# Designing a minibinder against a gluconate 2-dehydrogenase subunit 3 family protein

The binder covered a mostly helical surface where leucine, isoleucine and aromatic side chains lay among charged and polar ones. The target was a gluconate 2-dehydrogenase subunit 3 family protein from unclassified Flavobacteriaceae, possibly a single domain of it.

Target sequence: MKRRKAIQTITLGVGGFGLLNYCKSSPKAYHILEEKNQKLVALLTEAILPAKSEEFPTPESRMEFILNQIGGNMSEEDFEGYKQGLDTFQGLVERTFLKPYEALDYDIQNYTIQRALGHPGELGYFMRKNRQWSLRHFMTSERYMTEYLNYEFIPNRYLGCVSA

Starting binder, 64 residues: MSALKYLVKRFHYYFERGNFKRAMEVLDALALIYEEEGDEDIKFLVDMLLFALELKEAKEEENQ

The binder's third helix made most of the contacts, while His12 of its first helix met target Thr96, Phe97 and Leu98. All structures and outcomes here were computed, and none was tested experimentally. Each round applied its swaps to the running best, initially the starting binder.

## Round 1: A52L

Binder Ala52, in helix 3, only grazed target Phe97 and Ile108. With A52L, binding was predicted to be poorer. The variant could not be placed confidently on the target, perhaps because leucine crowded a gap sized for a methyl group.

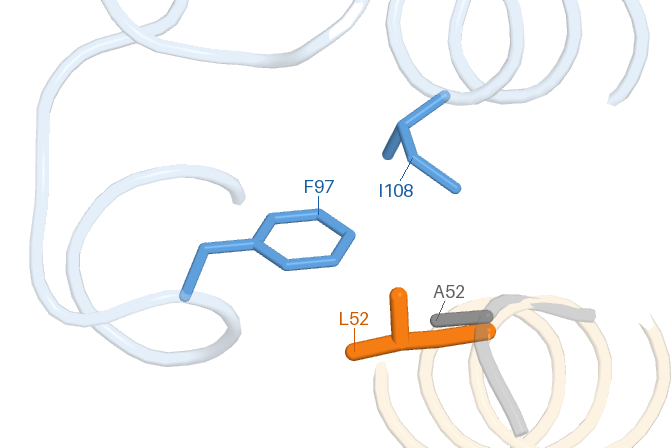
A52L beside target Phe97 and Ile108, with the old side chain gray, the new one orange and target residues blue. Throughout, dashed lines are the polar contacts of just the one model drawn; the text follows the consensus of the predictions, so the two can differ.

## Round 2: D41S

Binder Asp41, in helix 3, rested against target Leu92 and hydrogen-bonded to His119. Once D41S was introduced, the design became a weaker predicted binder. No reliable bound arrangement emerged, and serine may have been too short to reach the histidine.

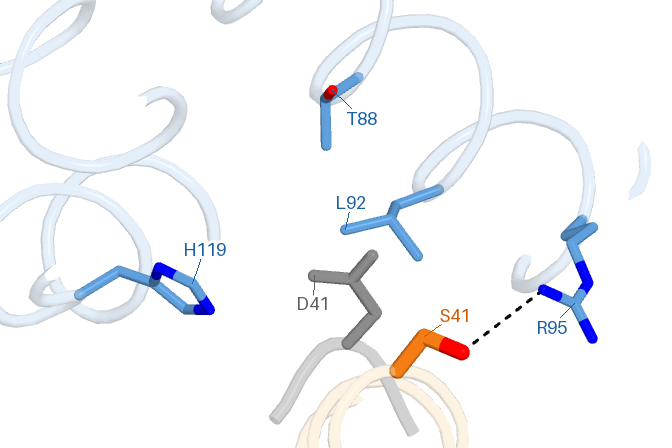
D41S with target Leu92, Arg95 and His119.

## Round 3: L55W

Binder Leu55, late in helix 3, touched target Asp107 and Ile108. L55W tied with the running best in predicted binding and was not kept. Tryptophan retained those contacts, reached Asp105 and hydrogen-bonded to Asp107. This acidic edge apparently had room for bulk without rewarding it.

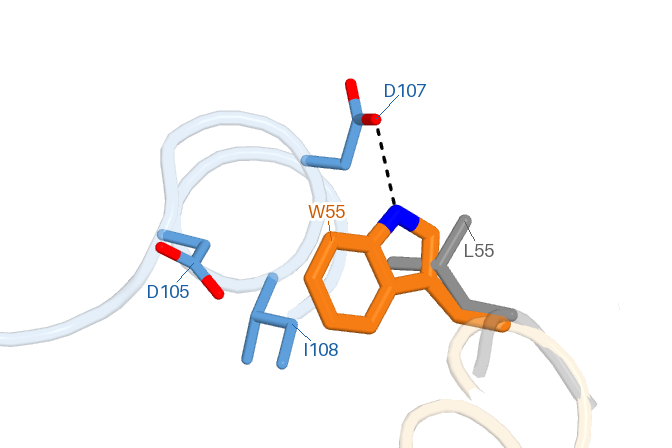
L55W with target Asp105, Asp107 and Ile108.

## Round 4: K59E

Binder Lys59, near the end of helix 3, formed a salt bridge with target Asp105. With K59E, binding was expected to be poorer. Glutamate found no lasting partner, and the nearby target aspartates probably repelled it.

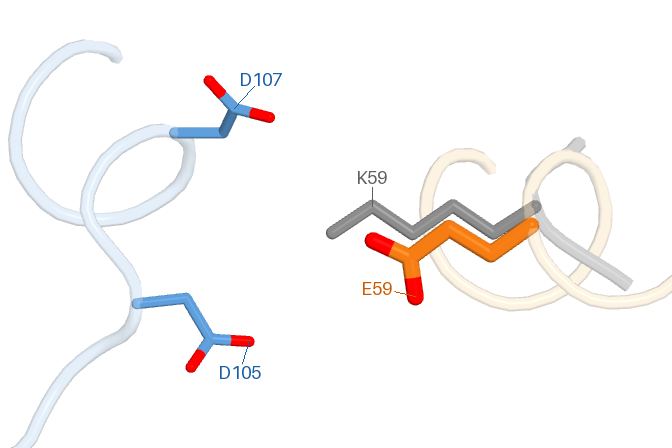
K59E with target Asp105 and Asp107.

## Round 5: L4V + L55K

Binder Leu4, in helix 1, brushed target Arg95, while Leu55 met Asp107 and Ile108. Once L4V + L55K was introduced, the design became a tighter predicted binder and the new running best. Valine still only brushed Arg95, and lysine stayed against Asp107 but left Ile108. Positive charge plausibly suited that acidic edge, though neither swap was tested alone.

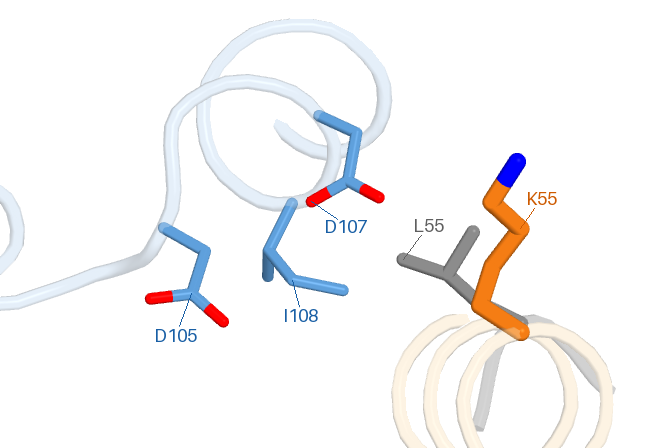
L55K with target Asp105, Asp107 and Ile108.

## Round 6: D41N

This swap altered binder Asp41, the partner of target Leu92 and His119. Predicted binding was a tie between D41N and the running best, so aspartate stayed. Asparagine preserved the leucine contact and the hydrogen bond. Together with the serine result, this suggested that reach and hydrogen bonding mattered more than charge.

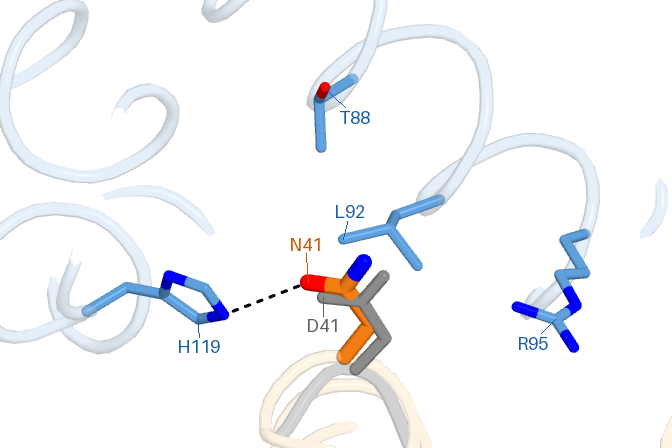
D41N with target Leu92, Arg95 and His119.

## Round 7: K5E

Binder Lys5, in helix 1, had no persistent contact with the target. With K5E, binding was predicted to be better, and the swap was carried forward. Glutamate had no persistent contact either, leaving the gain unexplained, though longer-range electrostatics may have contributed.

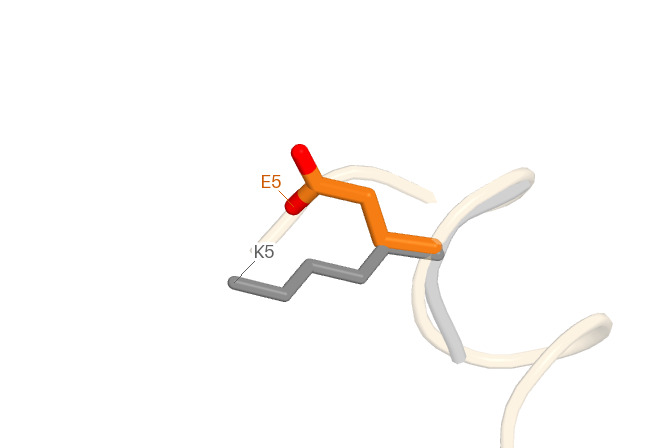
K5E, with no target residue close enough to be drawn.

## Round 8: L45P

Binder Leu45, within helix 3, lay against target Arg95 and Thr96. Once L45P was introduced, the design became a far weaker predicted binder. Proline touched only Thr96, and neighboring binder Phe44 lost target Ala116 and Leu123. Lacking a backbone amide hydrogen, proline probably distorted the main binding helix.

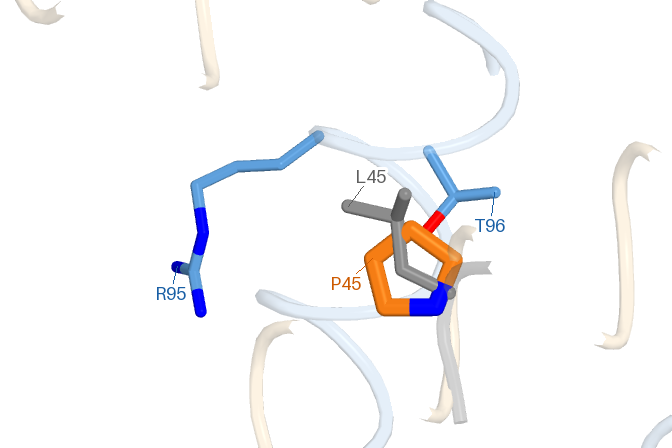
L45P with target Arg95 and Thr96.

## Round 9: L49A + F51Y

In binder helix 3, Leu49 covered target Thr96 and Phe97, and Phe51 met Asp107, Ile108 and Tyr111. Against L49A + F51Y, the running best held a large predicted advantage. Alanine scarcely reached its partners, tyrosine lost Asp107, and binder Leu45 came away from Arg95 and Thr96. Reduced hydrophobic cover or the added hydroxyl could have been responsible.

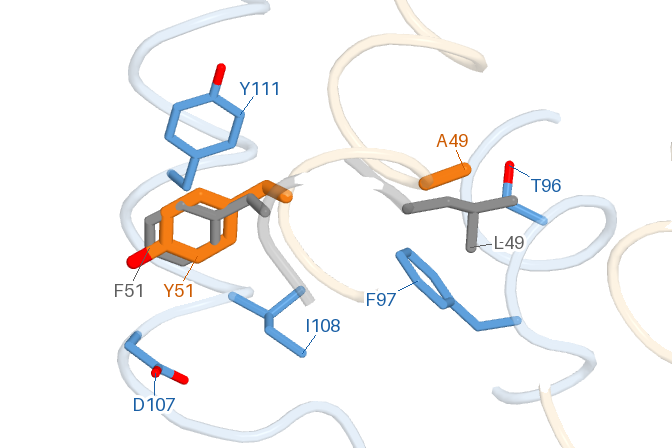
L49A + F51Y with target Thr96, Phe97, Asp107, Ile108 and Tyr111.

## Round 10: V4D + F51M

Binder Val4 skimmed target Arg95, and Phe51 spanned Asp107, Ile108 and Tyr111. With V4D + F51M, binding was expected to be much poorer. Aspartate gained a salt bridge to Arg95, but methionine retained only Tyr111. Losing the broad aromatic ring was a plausible cause, although the aspartate could not be ruled out.

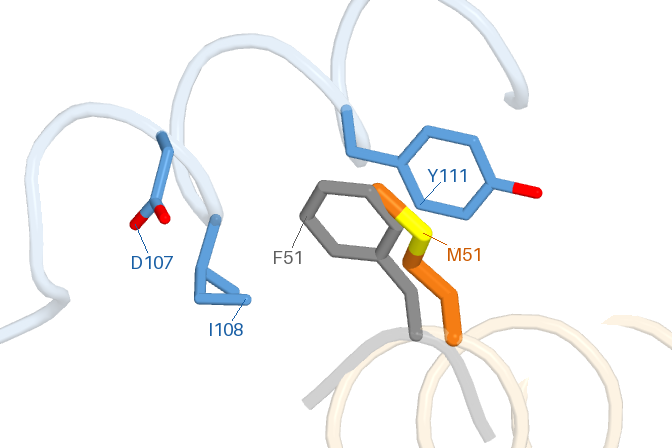
F51M with target Asp107, Ile108 and Tyr111.

## Round 11: M48L

Binder Met48, midway along helix 3, sat against target Thr96, Phe97 and Thr112. Once M48L was introduced, the design became a tighter predicted binder and the running best. Leucine held those contacts and added Tyr111 and Arg115. Its branched, less flexible side chain probably filled this central hollow more snugly.

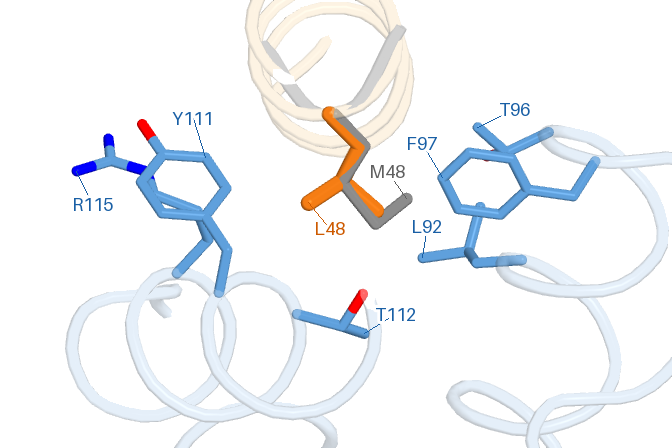
M48L with target Thr96, Phe97, Tyr111, Thr112 and Arg115.

## Round 12: L45R

Binder Leu45 leaned on target Arg95 and Thr96. In predicted binding, L45R had the advantage over the running best and replaced it. Arginine kept both neighbors, reached Leu92, and hydrogen-bonded to Thr96 and the Arg95 backbone. Binder Glu5 also formed a salt bridge with Arg95, while Leu48 lost Thr96. The added interactions apparently outweighed the repulsion between the two arginines.

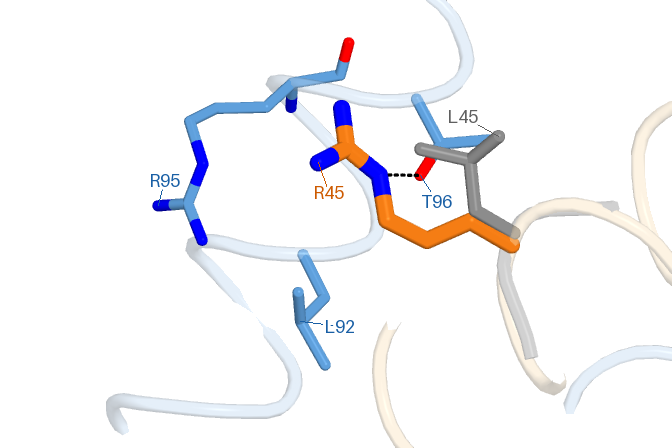
L45R with target Leu92, Arg95 and Thr96.

## Round 13: K43I

Binder Lys43, in helix 3, sat near the similarly charged target Arg115. With K43I, binding was predicted to be poorer. Isoleucine made no lasting contact, binder Glu40 lost target His119 and Pro120, and binder Lys55 lost a salt bridge it had by then formed with Asp105. Lysine may have helped position the helix despite its charge.

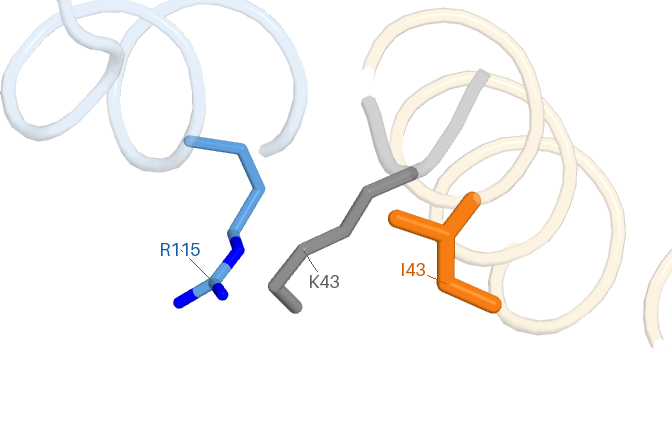
K43I with target Arg115.

## Round 14: E40M

Binder Glu40, at the start of helix 3, lay against the target loop residues His119 and Pro120. Once E40M was introduced, predicted binding was neither tighter nor weaker, and glutamate stayed. Methionine made the same contacts, suggesting that side-chain length counted for more than charge.

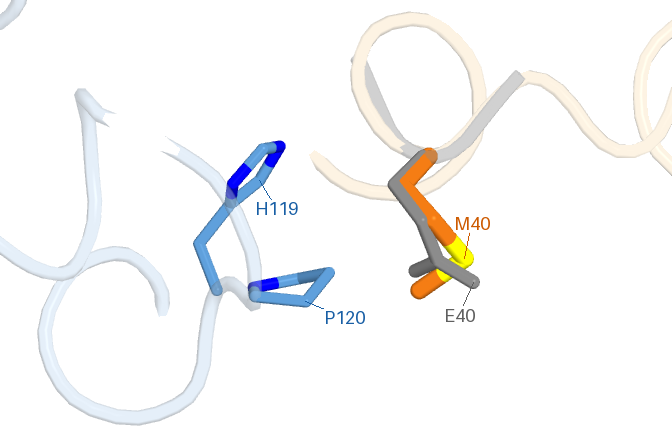
E40M with target His119 and Pro120.

## Round 15: D47Q

Binder Asp47, in helix 3, formed a salt bridge with target Arg115. D47Q drew level with the running best in predicted binding and was not adopted. Glutamine rested against Arg115 without pairing charges, and binder Lys43 was no longer close to that arginine. These changes may have offset the lost bridge.

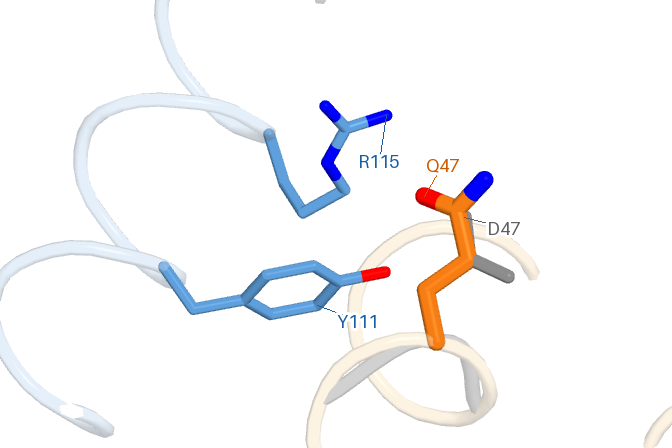
D47Q with target Tyr111 and Arg115.

## Round 16: R45N

Binder Arg45 touched target Leu92 and hydrogen-bonded to Thr96 and the Arg95 backbone. With R45N, binding was expected to be far poorer. Asparagine kept only the bond to Thr96. Polarity alone seemed insufficient without the length to reach Leu92 and Arg95.

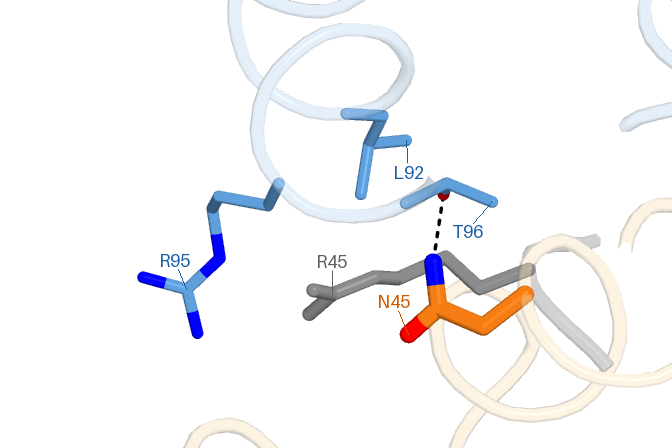
R45N with target Leu92, Arg95 and Thr96.

## Round 17: F51L + K55Y

Binder Phe51 met target Asp107, Ile108 and Tyr111, while Lys55 touched Asp107 and paired with Asp105. Once F51L + K55Y was introduced, the design became a much weaker predicted binder. Leucine reached only Tyr111, and tyrosine traded the salt bridge for a hydrogen bond to Asp107. Either loss could have mattered.

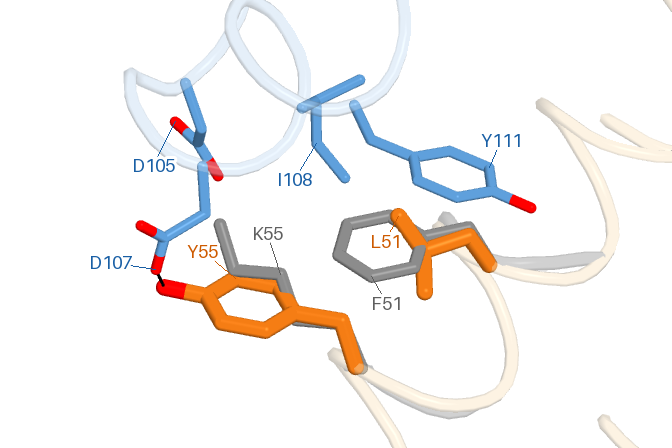
F51L + K55Y with target Asp105, Asp107, Ile108 and Tyr111.

## Round 18: K43Y

Binder Lys43 still lay close to the positive charge of target Arg115. Against K43Y, the running best had the predicted advantage. Tyrosine found no stable partner. As with isoleucine, binder Asp47 gained target Tyr111 while Glu40 lost His119 and Pro120, hinting at an unhelpful shift of the helix.

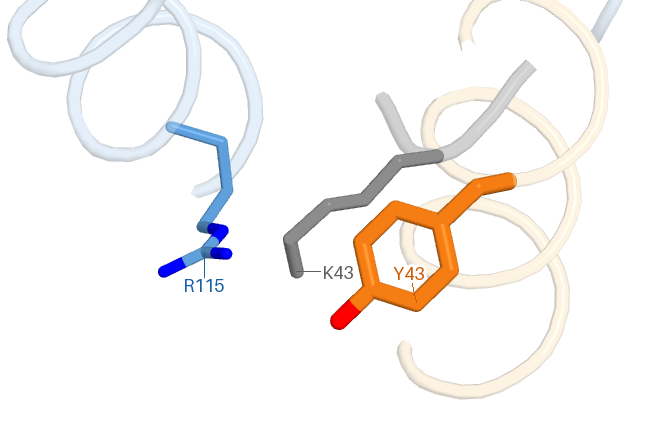
K43Y with target Arg115.

## What the predictions favored

The best design overall came from round 12 and carried L4V + K5E + L45R + M48L + L55K. Its interface was modelled confidently, and its predicted binding was far better than that of the starting binder.

Final binder: MSAVEYLVKRFHYYFERGNFKRAMEVLDALALIYEEEGDEDIKFRVDLLLFALEKKEAKEEENQ

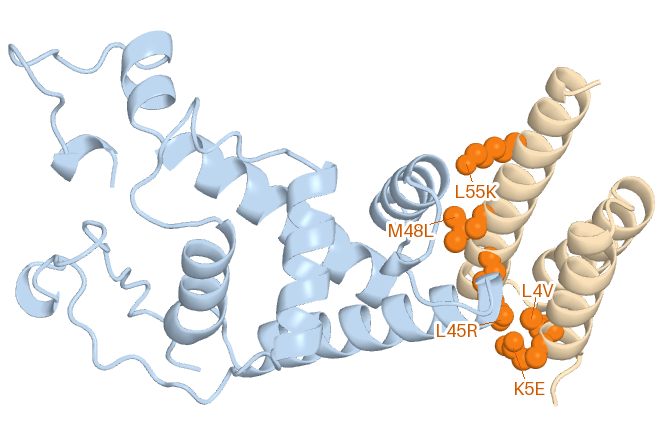
The final complex, with the target pale blue, the binder pale orange and side chains that differ from the start as orange spheres.

The predictions favored a hydrophobic center on binder helix 3, with leucine at 48 against target Phe97, Tyr111 and Thr112. Binder Phe44 covered target Leu92, Arg115, Ala116 and Leu123 but, like His12, was never varied. Leu49 and Phe51 seemed worth keeping, although they were only changed in paired swaps.

Around that center, the favored binder had a long hydrogen-bond donor, arginine, at 45, and glutamate at 5, both meeting target Arg95. Aspartate or asparagine suited position 41, facing target His119. Lysines at 55 and 59 suited the acidic edge around target Asp105, though Lys59 made no lasting contact in the final model. Positions 40 and 47 each tolerated a neutral replacement.

The predictions argued against leucine in place of the binder's small Ala52, serine at 41, proline or asparagine at 45, negative charge at 59, and isoleucine or tyrosine in place of Lys43.